# Editing a minibinder against a GST N-terminal domain-containing protein

The target was a GST N-terminal domain-containing protein from Myxococcota.

Target sequence: MIIYGASWCGPCHQAAAYLKQRGVPFIEKDIEQDGGAAREMQAKLATAGMRGGSIPVLDVRGKVLVGFDERAVDRALGQAL

Starting binder sequence: SSKKKKAKKFLKKLKKQGKKFANFARFFDFDDDFDDDKVIKNIEDAADYYRRKGGREFVRIYDEAMSQ

Backbone model:
């Protein structure tokens, strides 16, 4: 599971805290300081037919979410194999 | 809302500053499919960060847009 965000992003830190609480392993990638991470994020958004507009962008085992919403994350985790 | 209008103004001003802020202004945006409050929160968090970090140009543009 991947969190695309930035160091200044409050909701990005909230998403990370939530996943730690749930015991879900994840990687955080900073799209402002890491151009490779930004390109990776944009490619995943494009494949999903999305444009973004806000961070965090979450990759939950192939399901792409824009913004942090606990219920959306829980649904995506339940749909993962 | 008044915050959304000011945030839109900020993004327009960023685009006019040339390539330096183009990636920010291109990605953070408003759309009928997007959650306006999440976009606004991202912009506010970035402005708070750069104010502390000394990102004077970003902060100047932000303050101008917010003052109208």
């Amino acid at each position: 599971m991947i969190i695309y965000g930035a160091s200044w992003c409050g909701p990005c830190h909230q998403a990370a805290a939530y996943l730690k609480q749930r015991g879900v392993p994840f990687i955080e990638k900073d799209i402002e300081q890491d151009g490779g991470a930004a390109r990776e994020m944009q490619a995943k958004l494009a494949t999903a037919g999305m444009r973004g507009g806000s961070i965090p962008v979450l990759d939950v085992r192939g399901k792409v979410l824009v913004g942090f919403d606990e219920r959306a994350v829980d649904r995506a985790l339940g749909q993962a194999l | 809302s008044s915050k959304k209008k000011k945030a839109k103004k900020f993004l327009k001003k960023l685009k006019k500053q040339g390539k330096k802020f183009a990636n920010f202004a291109r990605f953070f945006d408003f759309d009928d499919d997007f959650d306006d409050d999440k976009v606004i929160k991202n912009i506010e968090d970035a402005a708070d960060y750069y104010r502390r970090k000394g990102g004077r140009e970003f902060v100047r543009i932000y303050d101008e847009a917010m003052s109208q």

However plausible, the structures and binding effects described here were computed, not measured.

## Trial 1: F28→V, D31→K, D45→A

In the starting binder, loop residue F28 rested against target W8, S54 and I55, and D31 formed a salt bridge with target R51. D45, on helix 3, touched target W8 and hydrogen-bonded to the G10 backbone. Per the predictions, these edits appeared to compromise binding severely.

Binder V28 kept only target W8, A45 hardly reached it, and K31 lay against target R51, G52 and G53. The smaller side chains at 28 and 45 probably cost packing and a backbone anchor. The starting design remained the running best.

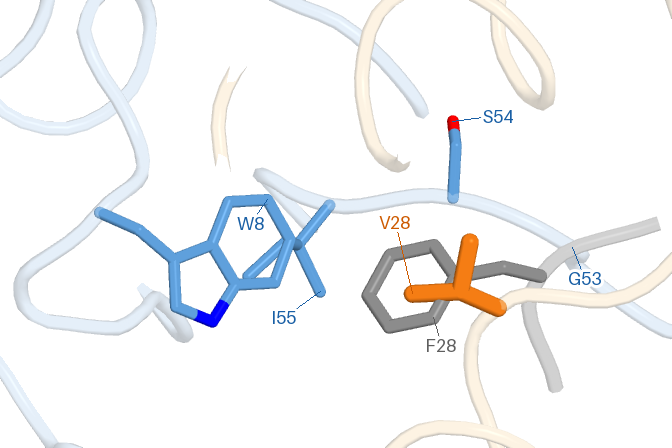
F28→V near target W8, G53, S54 and I55, with the old side chain gray, the new one orange and target residues blue. Here and below, any dashes link polar atoms that lie close in one sampled model; only those that persist from model to model count as bonds in the text.

## Trial 2: F27→M, F28→L, Y49→L

Binder F27, on helix 2, contacted target M41, G52, S54 and I55 and shared a backbone hydrogen bond with G53. Binder F28 and Y49 both touched target W8. The predicted outcome was a greatly destabilized complex.

The variant could not be placed reliably. The replacements were hydrophobic but may have been poor substitutes for flat aromatic rings.

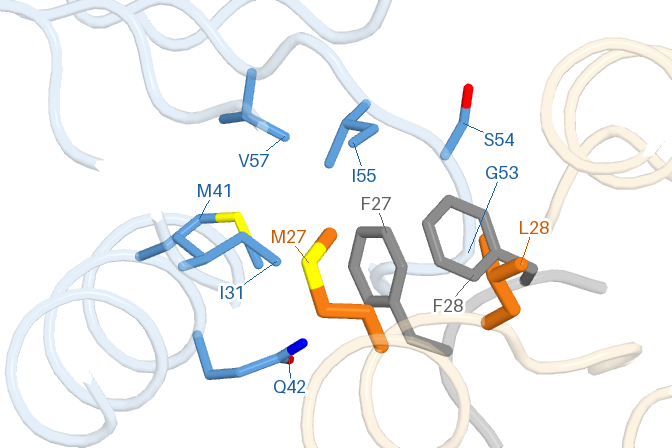
F27→M and F28→L with target M41, G53, S54 and I55.

## Trial 3: F27→W, N42→I, D45→L

Binder F27 sat by target M41. On helix 3, N42 touched target S54 and I55 and hydrogen-bonded to the I55 backbone, while binder D45 bonded to target G10. The combination was likely a major setback, according to the model.

No dependable arrangement emerged. Isoleucine and leucine side chains cannot form hydrogen bonds, which may have left target backbone groups without partners.

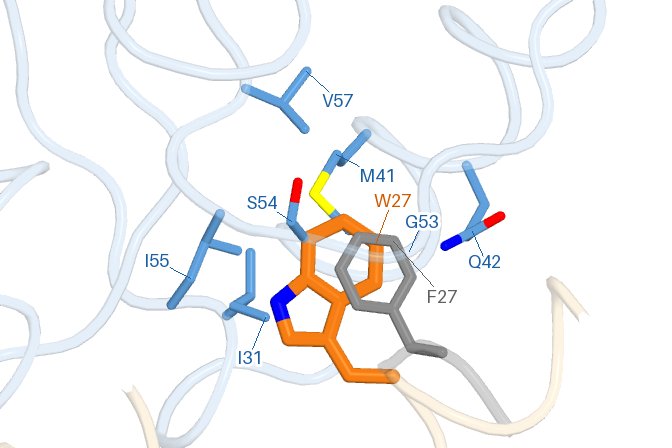
F27→W with target I31, M41, I55 and V57.

## Trial 4: F28→M, A46→E, Y49→R

Binder F28 in the loop and A46 and Y49 on helix 3 all leaned on target W8. Put simply, the edits were predicted to make the binder stick far less tightly.

Its position was uncertain. Removing aromatic rings and adding charges plausibly spoiled the tryptophan's nonpolar surroundings.

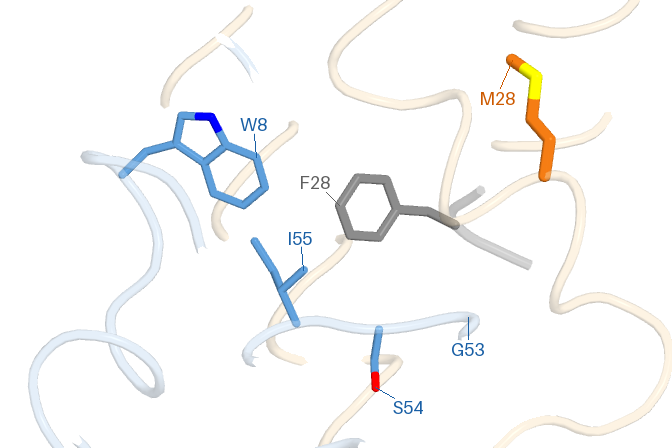
F28→M, overlaid on the earlier design's pose, with target W8, G53, S54 and I55.

## Trial 5: F27→H, F28→L, N42→F

Binder F27, F28 and N42 converged on target S54 and I55. When these edits were made, predicted binding went down sharply.

The model settled on no clear complex. Phenylalanine at 42 could not supply asparagine's hydrogen bond, and histidine and leucine may have fitted the neighboring surface poorly.

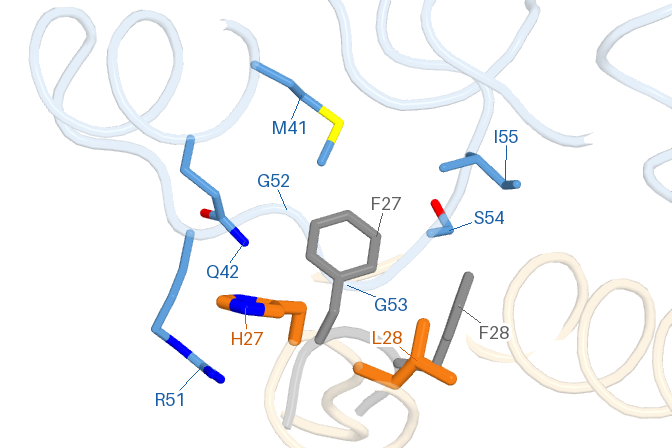
F27→H and F28→L, overlaid on the earlier design's pose, with target M41 and R51 through I55.

## Trial 6: D29→A, D31→S, A46→I

Binder loop residues D29 and D31 formed salt bridges with target R51, and binder A46 touched target W8. The binder bearing these edits was predicted to stick far worse than the running best.

Its contacts could not be assigned. Branched isoleucine may have crowded target W8, though that effect could not be separated from the loop edits.

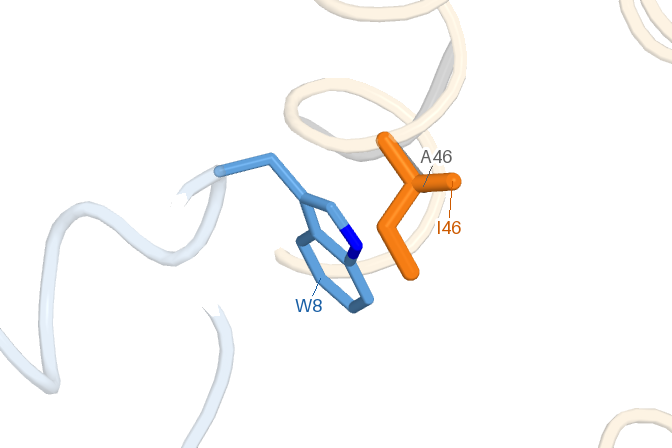
A46→I, overlaid on the earlier design's pose, with target W8.

## Trial 7: F24→Y, D29→Q, N42→P

Binder F24, on helix 2, touched target W8, while binder D29 and N42 engaged target R51 and I55, respectively. Per the computation, the edits appeared to weaken binding greatly.

No trustworthy placement was found. Proline was a plausible cause, since it lacks asparagine's side-chain amide and tends to disrupt helices.

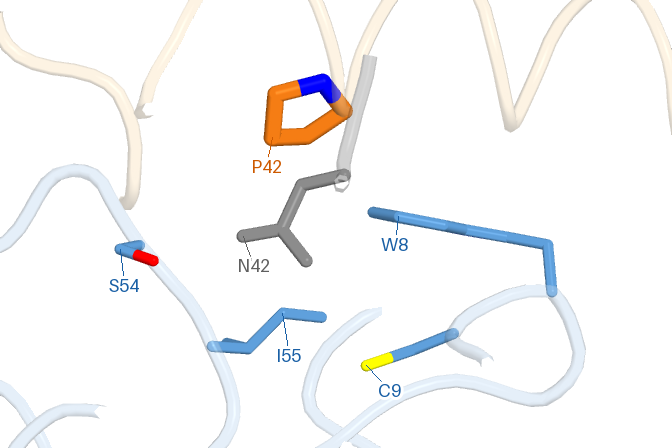
N42→P with target W8, C9, S54 and I55.

## Trial 8: F28→Y, K41→D, N42→S

Binder F28 and N42 both contacted target S54 and I55, while binder K41, on helix 3, lay against target P11. The computed outcome was a much less stable complex.

The binder shifted. Its Y28 and S42 touched target W8 and engaged G53 instead of I55, and its D41 had no lasting contact. Binder F27 also lost its backbone bond to target G53. Serine may have been too short to preserve the original anchor.

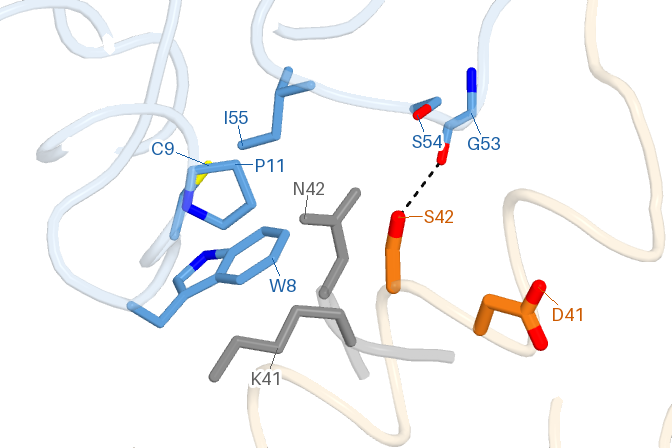
N42→S and K41→D with target W8, P11, G53 and I55.

## Trial 9: F27→Y, N42→Q, D45→H

Binder F27 lay between target M41 and the G52–I55 loop, while binder N42 and D45 bonded to the target backbone at I55 and G10. On the prediction, this set was likely a large setback.

The binding geometry was unresolved, so no single edit could be blamed. Glutamine and histidine are polar, but their different reach may not have suited those backbone bonds.

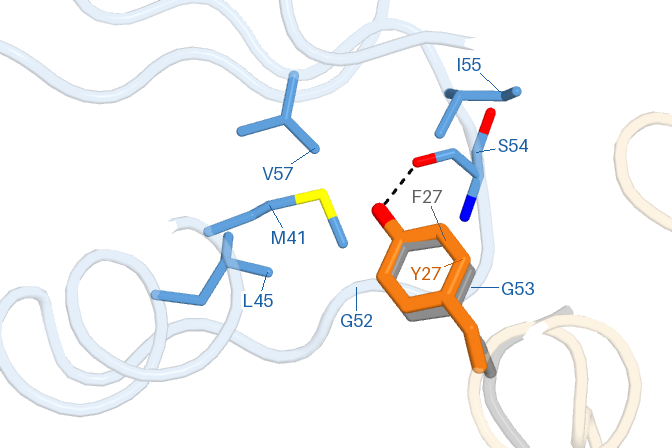
F27→Y with target M41, L45, G53 and S54.

## Trial 10: F27→Q, K38→T, N42→I

Binder F27 and N42 both touched target I55, and binder K38, on helix 3, touched target G67. In short, the edited binder was expected to hold on much less tightly.

It had no well-defined position. Losing the ring at 27 together with the amide at 42 probably undermined the fit to the target loop.

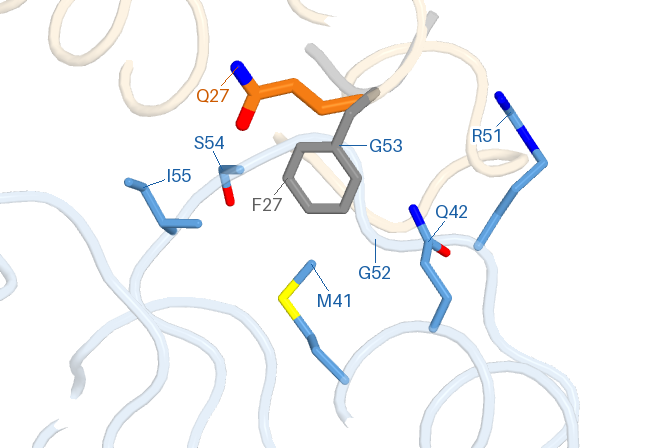
F27→Q, overlaid on the earlier design's pose, with target M41 and R51 through I55.

## Trial 11: D29→Q, D31→G, F34→A

In the binder loop, D29 and D31 paired with target R51, and F34 covered target R51, G52 and G53. With these edits made, predicted binding went up, and all three were carried forward in the new running best.

Binder Q29 and A34 formed backbone-to-backbone hydrogen bonds with target G53 and G52, respectively, while G31 made no steady contact. Binder D33 gained contact with target M50 and a bond to the R51 backbone. Less bulk and a flexible glycine may have let the backbones meet, outweighing the lost salt bridges.

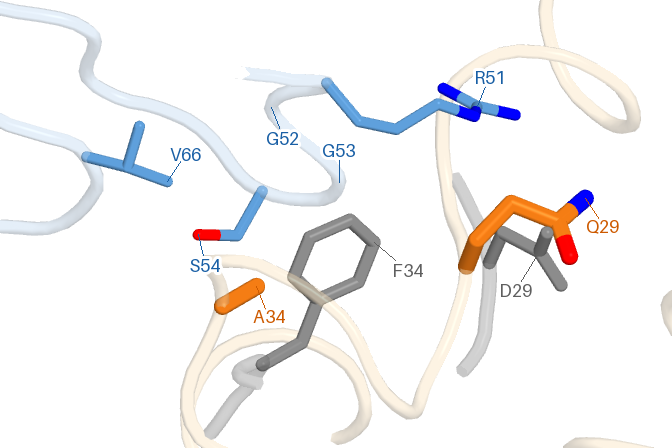
F34→A and D29→Q with target R51, G52, G53 and S54.

## Trial 12: F24→T, D32→G, N42→E

In the running best, binder F24 touched target W8, binder D32 lay against target R51, and binder N42 bonded to the target I55 backbone. The modelled outcome was strong destabilization of the complex.

No reliable structure resulted. Glutamate is longer than asparagine and, when charged, cannot donate a side-chain hydrogen bond, so it may have been mismatched here.

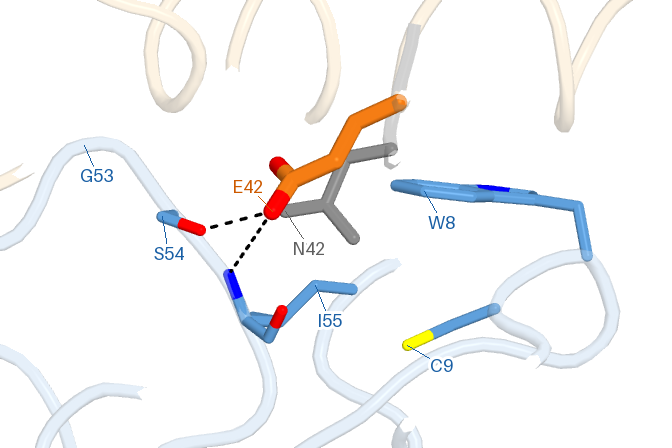
N42→E with target W8, G53, S54 and I55.

## Trial 13: Q29→L, K38→Y, A46→L

Binder Q29 shared a backbone bond with target G53, while binder K38 and A46 touched target G67 and W8, respectively. Per the model, these edits appeared to compromise binding badly.

Binder Y38 gained a bond to the target F68 backbone, but L29 lost steady contact. Binder L46 still touched target W8, whereas binder F28 lost target W8 and I55. The larger residue at 46 may have displaced that phenylalanine.

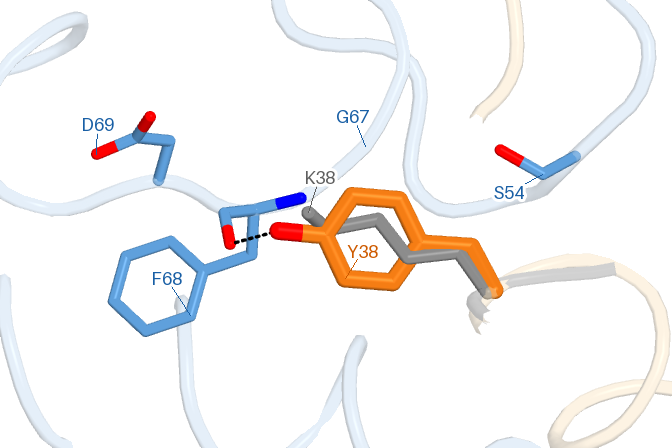
K38→Y with target S54, G67, F68 and D69.

## Trial 14: F24→Y, D45→S, A46→L

Binder F24, D45 and A46 surrounded target W8, with D45 also bonding to target G10. The binder carrying these edits was computed to stick much worse than the running best.

Binder Y24 left target W8 and hydrogen-bonded to E32. Binder S45 and L46 stayed on the tryptophan, but the bond to target G10 vanished and binder F27 lost target M41 and G52. The new bond apparently could not offset those losses.

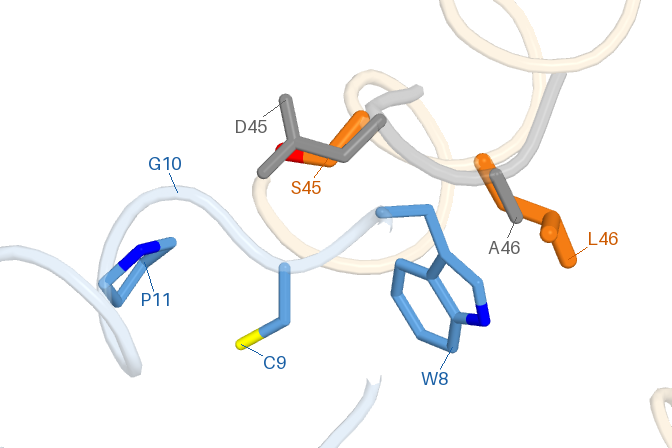
D45→S and A46→L with target W8, C9, G10 and P11.

## Trial 15: D32→L, A34→D, D45→F

Binder D32 touched target R51, binder A34 lay along target G52–S54, and binder D45 engaged target W8 and G10. By the computation, the edits were likely a severe setback.

The binder's placement remained unclear. Phenylalanine could not replace aspartate's hydrogen bond at 45, and a charge at 34 may have hindered the close approach of the loops.

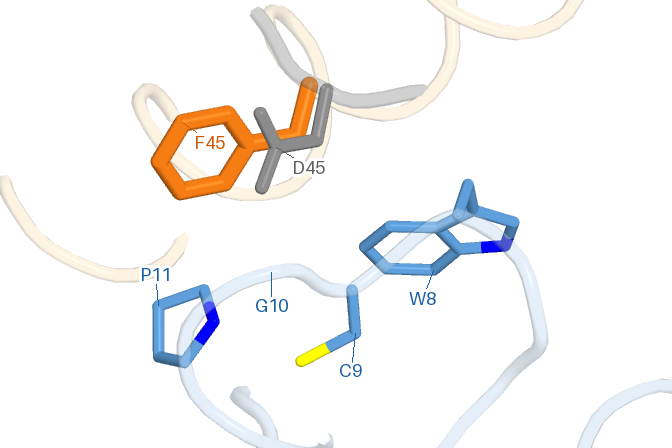
D45→F with target W8, C9, G10 and P11.

## Trial 16: R26→N, F27→M, D45→Y

On binder helix 2, R26 grazed target R51 and F27 contacted target M41 and G52–I55. Binder D45 bonded to target G10. Put simply, the edits left the binder sticking far less tightly in the prediction.

Binder N26 had no lasting contact, M27 moved to target W8, I31 and I55, and Y45 rested on target P11 without the G10 bond. Binder F28 lost target S54 and I55, suggesting a loosened fit along the target loop.

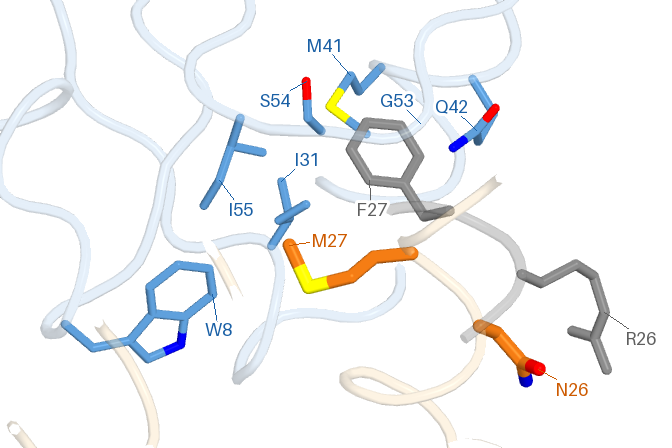
F27→M and R26→N with target W8, I31, M41 and I55.

## Trial 17: F27→Y, Q29→D, K38→L

Binder F27 contacted target M41 and G52–I55, binder Q29 bonded to target G53, and binder K38 touched target G67. Once these edits were made, predicted binding rose, and all three entered the running best.

Binder Y27 kept target M41, reached L45 and hydrogen-bonded to the G53 and S54 backbone. Binder D29 regained its salt bridge with target R51 while retaining the backbone bond, and L38 settled against target P11 and S54. Each edit could have contributed. Tyrosine offers both a ring and a hydroxyl, and its fit here suggested that the loss in trial 9 came from the accompanying edits or the earlier loop.

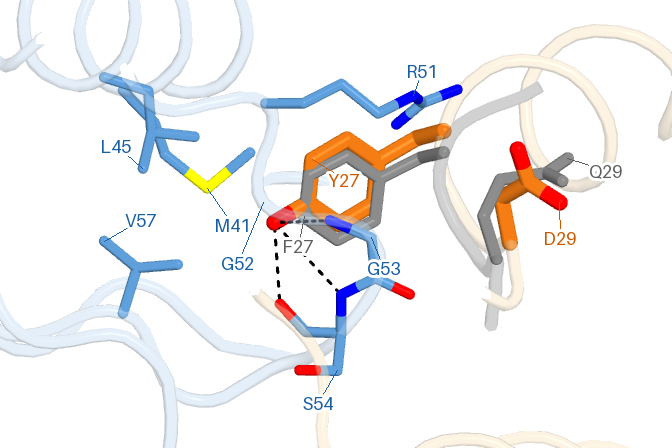
F27→Y and Q29→D with target M41, L45, R51, G53 and S54.

## Trial 18: F24→Y, D45→P, A46→E

Binder F24, D45 and A46 still touched target W8, and D45 bonded to target G10. The binder bearing these edits was expected to stick far worse than the running best.

No convincing complex was modelled. Proline probably disturbed helix 3 and removed an anchor, while glutamate would have put bulk and charge beside the tryptophan.

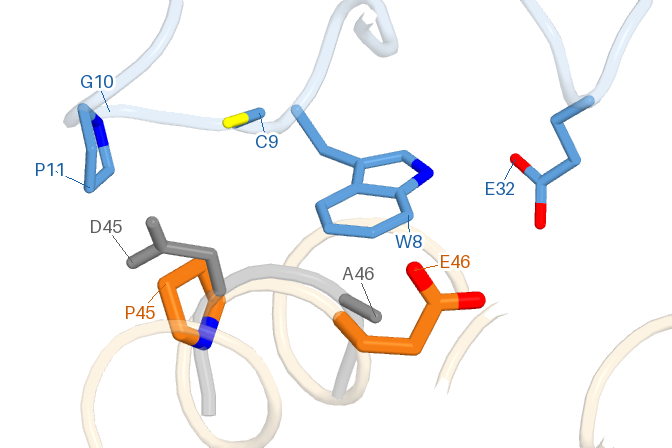
D45→P and A46→E, overlaid on the earlier design's pose, with target W8, G10, P11 and E32.

## The final design

The best design came from trial 17 and was predicted to bind far better than the start. It carried F27→Y, D31→G, F34→A and K38→L, with position 29 back at aspartate, and its interface was modelled with confidence.

Final binder sequence: SSKKKKAKKFLKKLKKQGKKFANFARYFDFGDDADDDLVIKNIEDAADYYRRKGGREFVRIYDEAMSQ

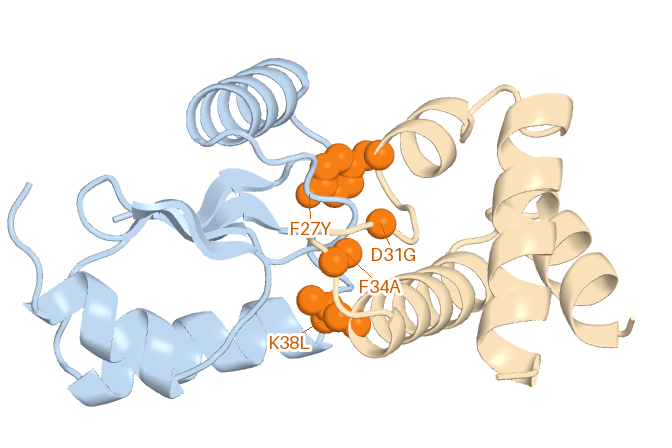
The whole final complex, with the target pale blue, the binder pale orange and side chains that differ from the start as orange spheres.

## What this target wanted from a binder

Because edits always came in groups, preferences at single positions remained inferences. Around target W8, the predictions favored aromatic binder residues F24, F28 and Y49 and a small A46. They also favored binder N42 and D45, which bonded to the target backbone at I55 and G10. Every variant that altered any of these positions fared far worse.

Along target M50–I55, the predictions favored a binder with tyrosine at 27, aspartate at 29 to pair with target R51, and small residues at 31 and 34, which seemed to let binder D33 reach the target backbone. Leucine at binder position 38 suited target P11 and S54.

The changes to avoid, by these predictions, were removing the binder's rings at 27 and 28, adding bulk or charge at 46, putting proline in helix 3, and replacing N42 or D45, even with other polar residues.